Side chains at the interface of a minibinder and RelE

The starting design is a helical minibinder of 63 residues that rests two of its helices against RelE from Bacteroidota, the mRNA-degrading toxin of the RelBE toxin-antitoxin system.

Target sequence: MSFEIFTIPPFDKQLKALSKMYSSIKRDYDELLTELETDPLIGVAIGNQCRKLRMKISSKNKGKSGGGRVIAYVAISKNSVYLLAIYDKSEKETVSEKEISALLKFIED

Starting binder sequence: MDVKEIIEYLDRAAEYAKKYGDAEEVLALIRREQIKLKKEGADPEVLRKIRRIFTDLLLDPPD

This is the structural model for those sequences.
């Protein structure tokens, strides 16, 4: 099963910032996209049709930091996934419900 | 307009933006075209190609 993946401007800004900090981000992101196209329901459901996913940050030092996190909105009826946020887990623990609600307003349909 | 022509146009616009540093306007253009083509029922492979153009422009090679 194949899903089409879209992003919103706040996500793009965060992704670019990560790519400046970690040289592996483009390939790690490409791997996540391939996985998402096959199974858009990876990760943990967090309400509002959103899921929190892990993304490995391959160039990050080994340790207990846990890599990156991605917030995705999954519109199953439209075979679409919208990537809302991406962050380094060592820098940010979570994204609030208020933040998610604001991000969802960037989805045009 | 032909979908192949649209992809070639976006690819050329992205190459121009990389050279002259005008990425924000071109990124917005690519996003609008992706959304438009999805609504028009474009082939998923076309949408993937456009996403790749967008991602490559967004994530410039490190200096």
């Amino acid at each position: 099963m194949s899903f089409e993946i879209f992003t919103i401007p706040p996500f793009d800004k965060q992704l670019k910032a990560l790519s400046k900090m970690y040289s592996s981000i483009k390939r790690d992101y490409d791997e996540l996209l391939t996985e998402l196209e096959t199974d858009p329901l990876i990760g943990v459901a967090i309400g509002n049709q959103c899921r929190k996913l892990r993304m490995k940050i391959s160039s990050k030092n080994k340790g207990k930091s846990g890599g990156g996190r991605v917030i995705a909105y999954v519109a199953i009826s439209k075979n679409s996934v919208y990537l809302l946020a991406i962050y380094d887990k060592s820098e940010k623990e979570t994204v609030s419900e208020k933040e998610i609600s604001a991000l969802l307003k960037f989805i045009e349909d | 307009m032909d979908v192949k022509e649209i992809i070639e146009y976006l690819d050329r616009a992205a190459e121009y933006a990389k050279k002259y540093g005008d990425a924000e306007e071109v990124l917005a253009l690519i996003r609008r075209e992706q959304i438009k083509l999805k609504k028009e029922g474009a082939d998923p492979e076309v949408l993937r190609k456009i996403r790749r153009i967008f991602t490559d422009l967004l994530l410039d090679p490190p200096d």

The binder's second helix lies along a target strand containing Glu4, Ile5 and Phe6. Its third helix reaches across to the target's helices, meeting Asp12, Leu15, Lys16, Lys26, Tyr29 and Glu37. All structures and outcomes here are computed predictions, and no binding has been measured. Each trial makes one or two replacements in the binder and is compared with the reference, the best design up to that point.

What is the likely effect of p.Gln34Arg? Likely a large gain in binding. In the second helix, glutamine packs against target Phe6 and hydrogen bonds to the backbone of target Ile5. Arginine does both and adds a salt bridge to target Glu4, which plausibly explains the gain. This design becomes the reference.

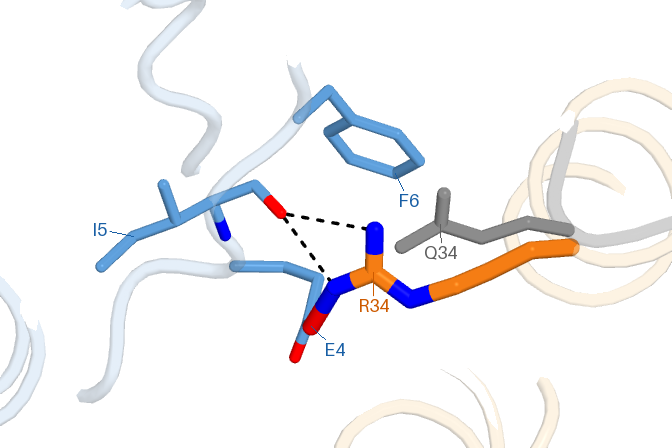
The p.Gln34Arg replacement beside target Glu4, Ile5 and Phe6, with the old side chain gray, the new one orange and target residues blue. The close-ups each come from a single predicted structure, whose polar contacts are dashed; the text goes by what most predictions agree on, which may be fewer bonds.

Do p.Arg34Glu and p.Leu59Gln together give tighter, looser or unchanged binding? Much looser, the prediction says. The variant finds no reliable placement, so its contacts cannot be read. Glutamate could repel target Glu4, while glutamine puts a polar group where leucine lay against target Leu15 and Lys26. Either could be responsible, and neither is kept.

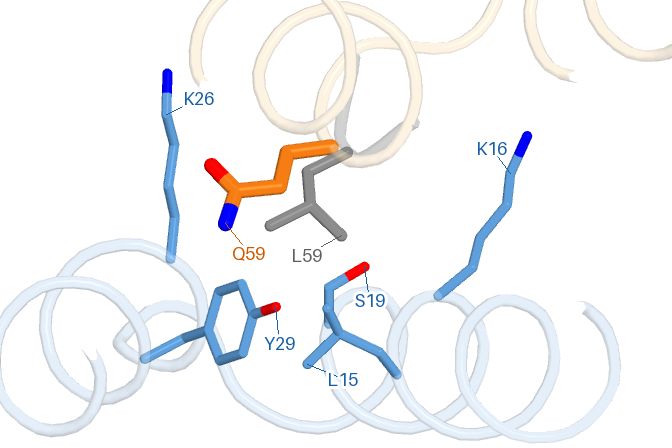
The p.Leu59Gln replacement, with the variant laid onto the earlier design's pose, near target Leu15, Lys16, Ser19, Lys26 and Tyr29.

Does p.Ile6Thr make the binder stick better? No, predicted binding stays roughly where it was. This position in the first helix has no lasting contact with the target as either residue. Binder Ile35 loses its packing against target Glu108 at no evident cost. The reference stands.

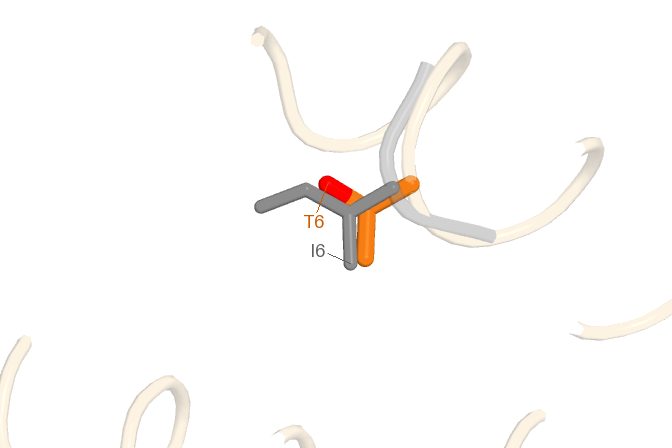
The p.Ile6Thr replacement, with no target residue close enough to draw.

What should we expect from p.Arg34Tyr? Likely a large loss in binding. Tyrosine keeps the contacts with target Ile5 and Phe6, but trades the salt bridge to target Glu4 for a hydrogen bond. Binder Ile35 and Lys39 also lose their packing on the target's tail, though new contacts form elsewhere. The long, rigid side chain may fit this site poorly. Arginine stays.

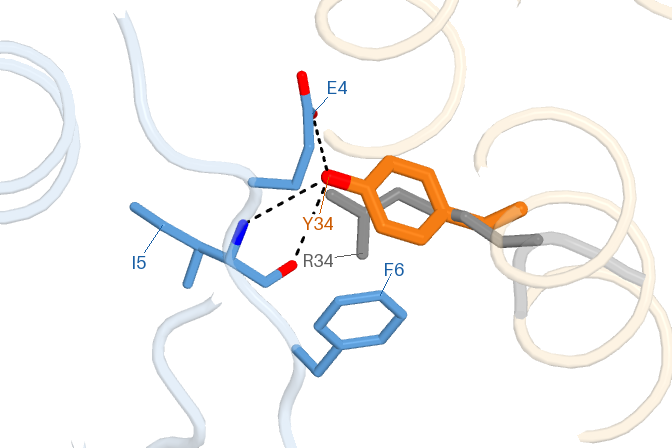
The p.Arg34Tyr replacement beside target Glu4, Ile5 and Phe6.

What is the verdict on p.Asp63Gly? Predicted binding is about the same. Neither residue holds on to the target from this last position of the chain, so removing the side chain presumably costs nothing. The replacement is not retained.

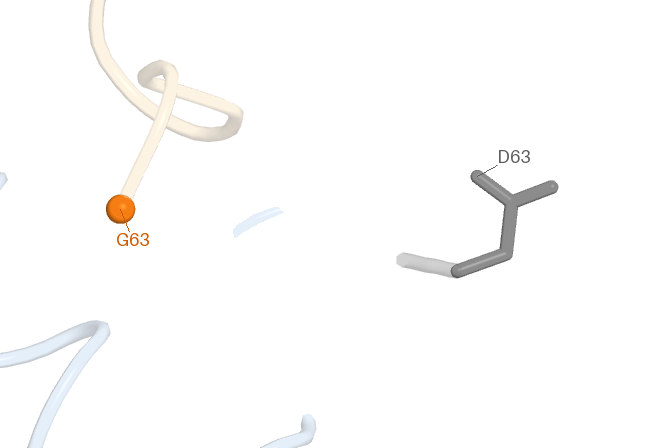
The p.Asp63Gly replacement, with the old binder laid onto the new pose and no target residue near enough to draw.

Would p.Pro61Ser help the binder hold on? Yes, it improves predicted binding. Proline, in the loop after the third helix, makes no stable target contact. Serine hydrogen bonds to target Lys16 through both side chain and backbone, and the backbone of binder Leu58 now bonds to that lysine too. Removing proline's ring may let the loop gather around the charged amine. This becomes the reference.

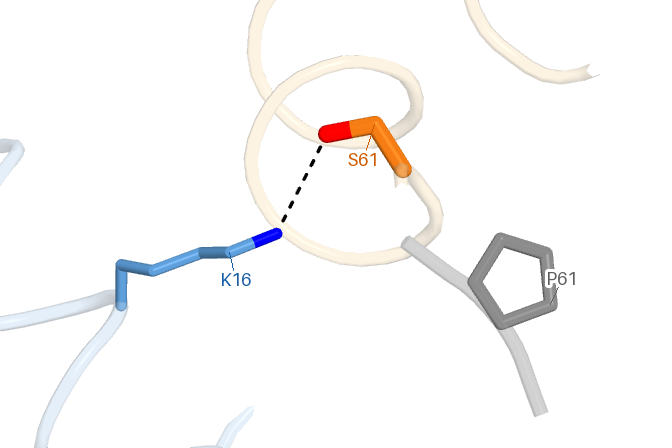
The p.Pro61Ser replacement beside target Lys16, with the old binder laid onto the new pose.

What is p.Leu58Met likely to do? Likely weaken binding. At the end of the third helix, leucine packs against target Asp12 and Lys16. Methionine packs against target Asp12 and Leu15 instead and loses the backbone bond to Lys16, although binder Pro62 gains one. Leucine's compact, branched shape seems to suit the spot better, and it stays.

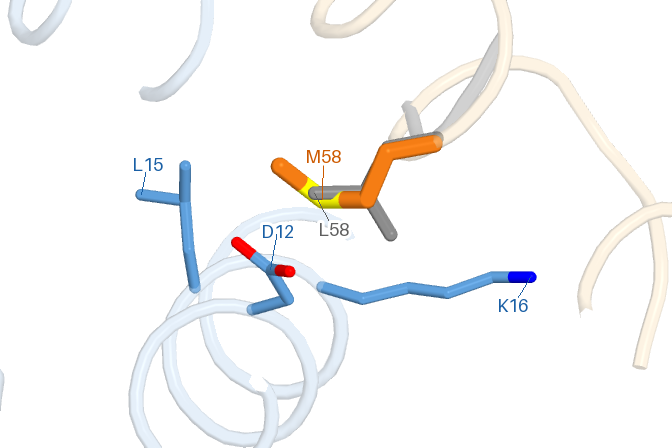
The p.Leu58Met replacement among target Asp12, Leu15 and Lys16.

Is binding tighter, looser or the same with p.Leu47Tyr and p.Phe54Lys? Looser, as modelled. In the third helix, Tyr47 adds target Phe6 to leucine's contact with target Glu4. Lys54 keeps phenylalanine's packing on target Asp12, adding a salt bridge to it and a hydrogen bond to target Thr7. However, binder Arg31 loses its own bridge to Asp12 and turns toward the target's tail. The lysine may displace it, but the two replacements cannot be judged separately. Both are dropped.

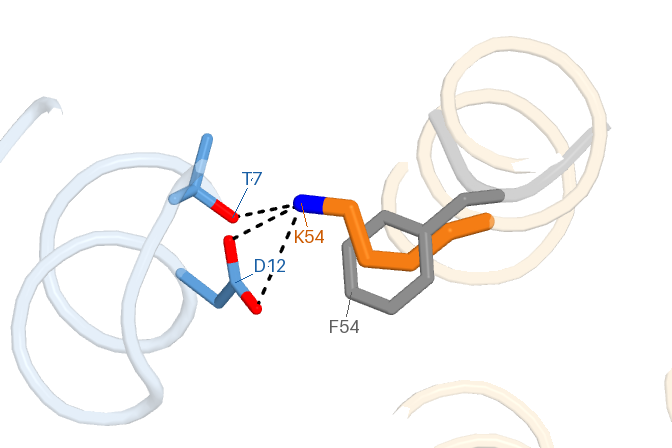
The p.Phe54Lys replacement beside target Thr7 and Asp12.

Does p.Pro44Ser improve the grip? No, computed binding hardly moves. At the start of the third helix, proline only grazes target Ser2 and Glu4. Serine gains a hydrogen bond to Glu4, perhaps worth little at an edge where water competes. The reference is unchanged.

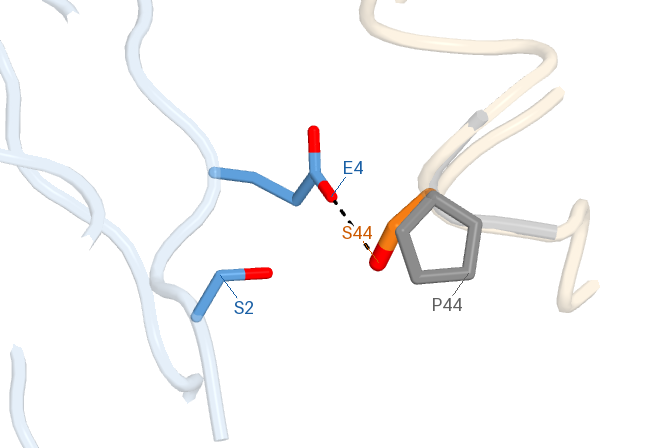
The p.Pro44Ser replacement near target Ser2 and Glu4.

What is the probable effect of p.Leu59Ile? Likely no real change. Isoleucine keeps leucine's packing against target Lys26 and exchanges target Leu15 for Ser19, while binder Leu58 takes up the Leu15 contact. A hydrophobic side chain of equal size appears to serve equally well. Leucine remains.

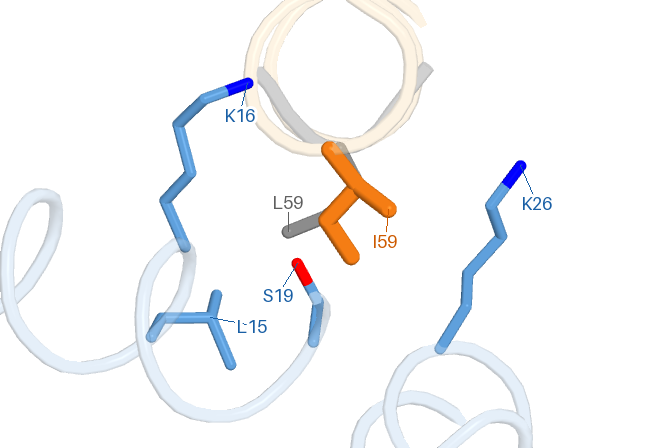
The p.Leu59Ile replacement among target Leu15, Lys16, Ser19 and Lys26.

How do p.Leu59Thr and p.Pro62Tyr fare together? Predicted binding is much looser. The smaller, more polar threonine leaves target Leu15 and Lys26 and touches only target Ser19. Tyr62 makes a backbone bond to target Lys16, which proline merely brushed, but binder Leu58 and Ser61 lose theirs. Poorer packing and a disturbed loop could both contribute. Neither replacement is kept.

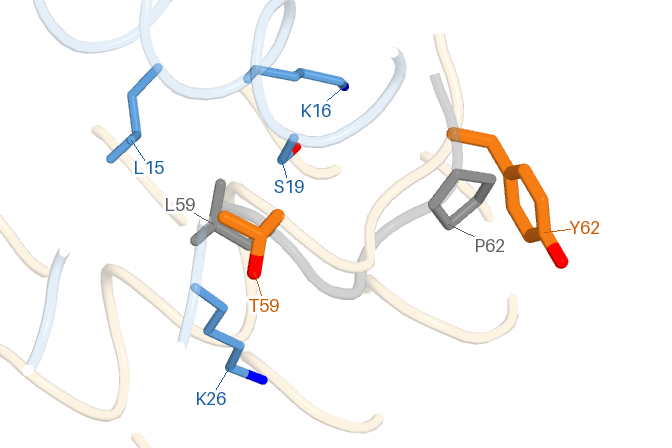
The p.Leu59Thr and p.Pro62Tyr replacements near target Leu15, Lys16, Ser19 and Lys26.

Does the binder stick better with p.Asp60Glu? No, it is predicted to bind about as before. Both acids form a salt bridge from the end of the third helix to target Lys26, whose flexible side chain can probably accommodate either length. Aspartate stays.

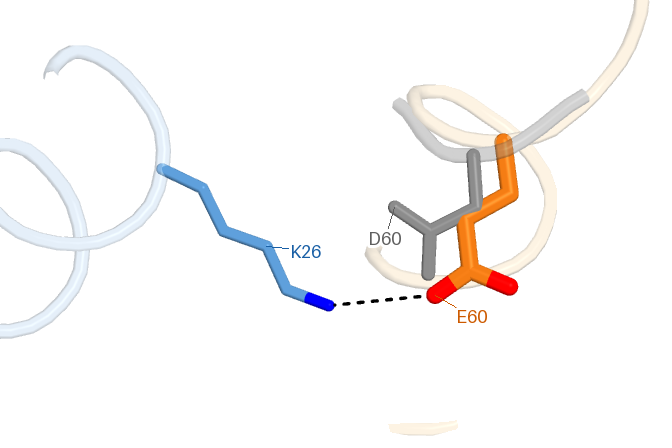
The p.Asp60Glu replacement beside target Lys26.

What is the likely result of p.Arg52Lys? Likely little change in binding. Arginine, in the third helix, forms a salt bridge with target Asp30, whereas lysine has no persistent target contact. That bridge therefore seems to contribute little. The reference stands.

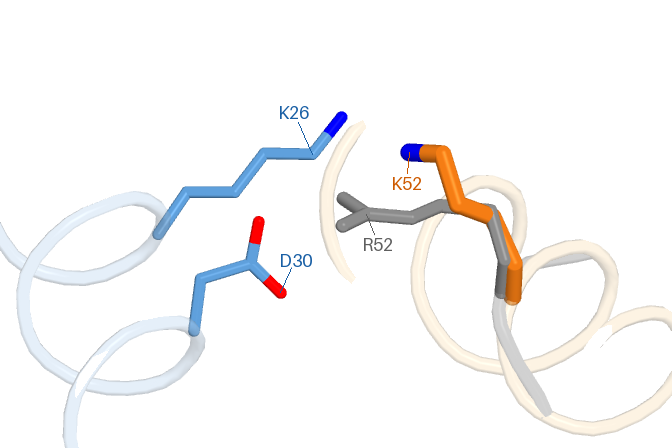
The p.Arg52Lys replacement near target Lys26 and Asp30.

Tighter, looser or the same with p.Leu58Tyr? Far looser, by prediction. Tyrosine still packs against target Asp12 and Lys16 but, like methionine, loses the backbone bond to Lys16. Farther off, binder Arg31 stops packing on target Ile8 and Pro9, and binder Ile35 leaves target Phe6. The bulky ring may push the binder out of its seat. Leucine is retained.

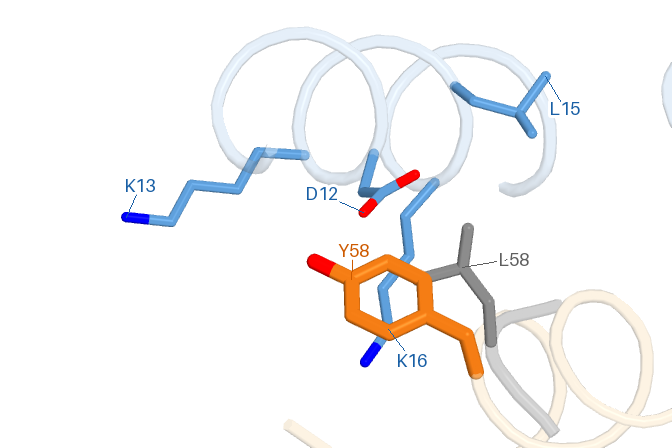
The p.Leu58Tyr replacement among target Asp12, Lys13, Leu15 and Lys16.

Is p.Pro62Ala any help to binding? No, the prediction is about the same. Proline's faint touch on target Lys16 disappears with alanine, suggesting that this loop side chain carries little of the interface. The replacement is set aside.

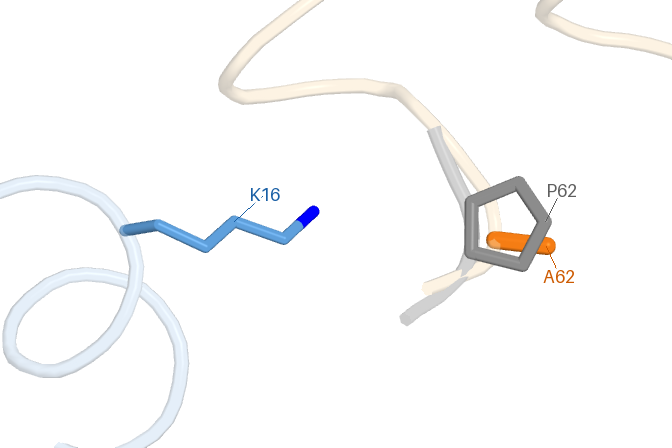
The p.Pro62Ala replacement near target Lys16.

What do p.Lys39His and p.Arg48Glu do together? They likely weaken binding. In the second helix, histidine scarcely reaches target Asp109, against which lysine packed. In the third, arginine lightly touched target Ser2 and Glu37, and glutamate now puts a negative charge close to Glu37. Repulsion and lost packing are both plausible causes. Neither replacement is carried forward.

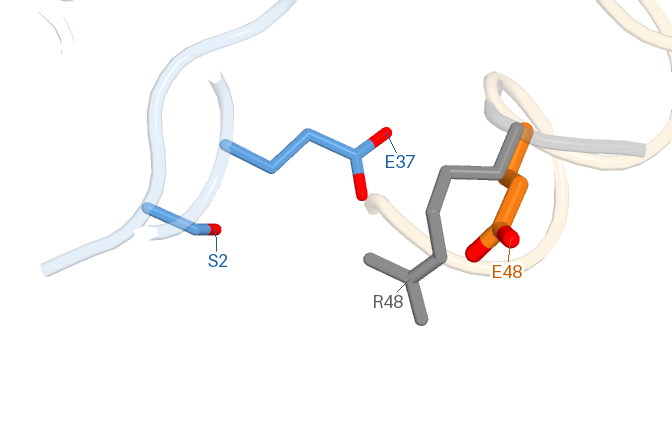
The p.Arg48Glu replacement near target Ser2 and Glu37.

What is the verdict on p.Arg34His with p.Pro62Lys? Tighter binding is predicted. Histidine packs against target Glu4 and Phe6 and hydrogen bonds to Glu4, giving up arginine's salt bridge and its bond to the target Ile5 backbone. Binder Arg51 now supplies a salt bridge to Glu4. Lys62 loses proline's slight contact with target Lys16 and makes no steady one of its own. The rearrangement around Glu4 may explain the gain, though neither replacement is tested alone. Both enter the reference.

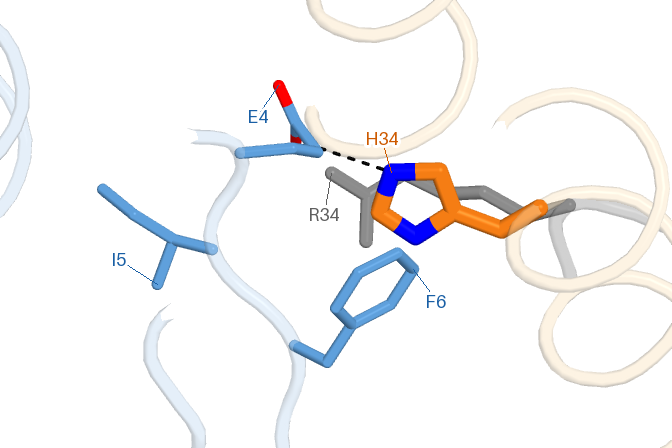
The p.Arg34His replacement beside target Glu4, Ile5 and Phe6.

Do p.Arg51Met and p.Phe54Tyr make the binder stick better? No, they make predicted binding much worse. Arginine bridges target Glu4 and Glu37 and packs on target Ile5; uncharged methionine only skims target Ile5, Thr7 and Tyr29. Binder His34 also lets go of Glu4. Tyr54 keeps the packing on target Asp12 and adds a hydrogen bond to it. The lost bridges are the likelier cause, although the pairing leaves this unproven. Both are discarded.

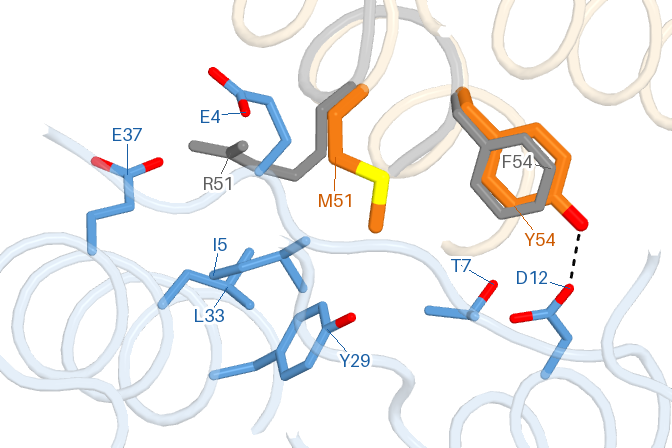
The p.Arg51Met and p.Phe54Tyr replacements among target Glu4, Ile5, Thr7, Asp12, Tyr29, Leu33 and Glu37.

What is the likely effect of p.Leu47Ile with p.Asp63Gly? Likely a loss in binding. Position 47 still packs against target Glu4, and position 63 keeps the backbone bond to target Lys20 that it has in this reference. However, binder His34 loses Glu4, which binder Lys38 now bridges. Glycine made no difference in an earlier design, so suspicion falls on isoleucine, but the contacts do not settle it. Neither is kept.

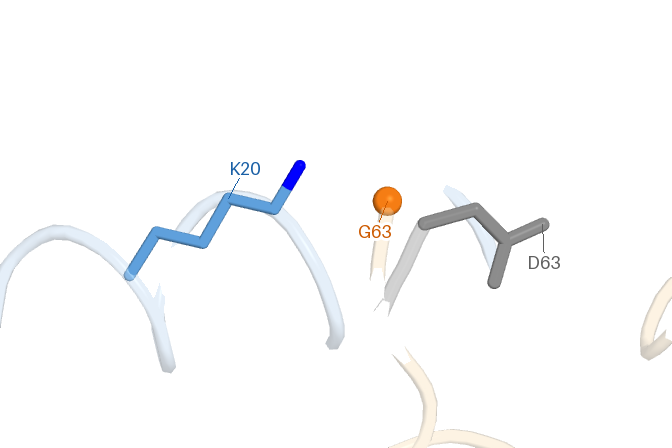
The p.Asp63Gly replacement beside target Lys20.

The best design overall carries p.Gln34His, p.Pro61Ser and p.Pro62Lys. It is predicted to bind far better than the starting design, with a confidently modelled interface.

Final binder sequence: MDVKEIIEYLDRAAEYAKKYGDAEEVLALIRREHIKLKKEGADPEVLRKIRRIFTDLLLDSKD

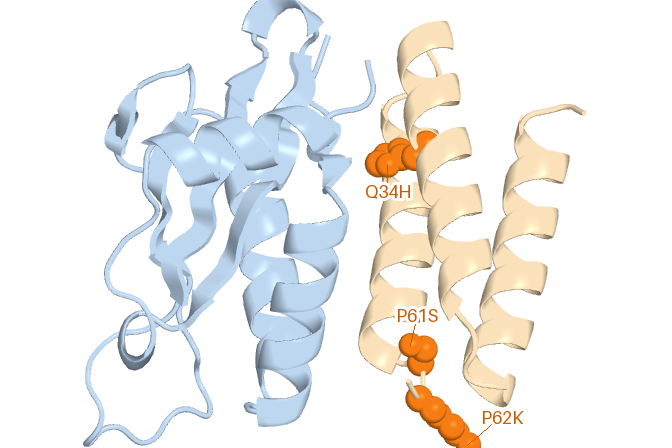
The final complex, with the target pale blue, the binder pale orange and the side chains that differ from the start as orange spheres.

The predictions favor a binder that meets the target's acidic patch at Glu4 and Glu37 with positive charge and hydrogen bond donors. Position 34 does well as arginine or, in the best design, histidine, each engaging target Glu4 while packing on target Phe6; tyrosine does poorly. Binder Arg51 spans both acids, with Leu47 packing alongside, and binder Arg31 pairs with target Asp12 beside Phe54.

At the other end, they favor leucine at position 58, leucine or isoleucine at 59, and serine at 61 to hydrogen bond with target Lys16. Either acid at 60 suits target Lys26, while positions 6, 44, 52 and 62 tolerate the single replacements tried. They discourage methionine or tyrosine at 58. Less certainly, because the evidence comes from paired replacements, they discourage acids facing target Glu4 or Glu37, polar residues at 59, removal of the charge at 51, and new contacts that come at the expense of binder Arg31 or His34.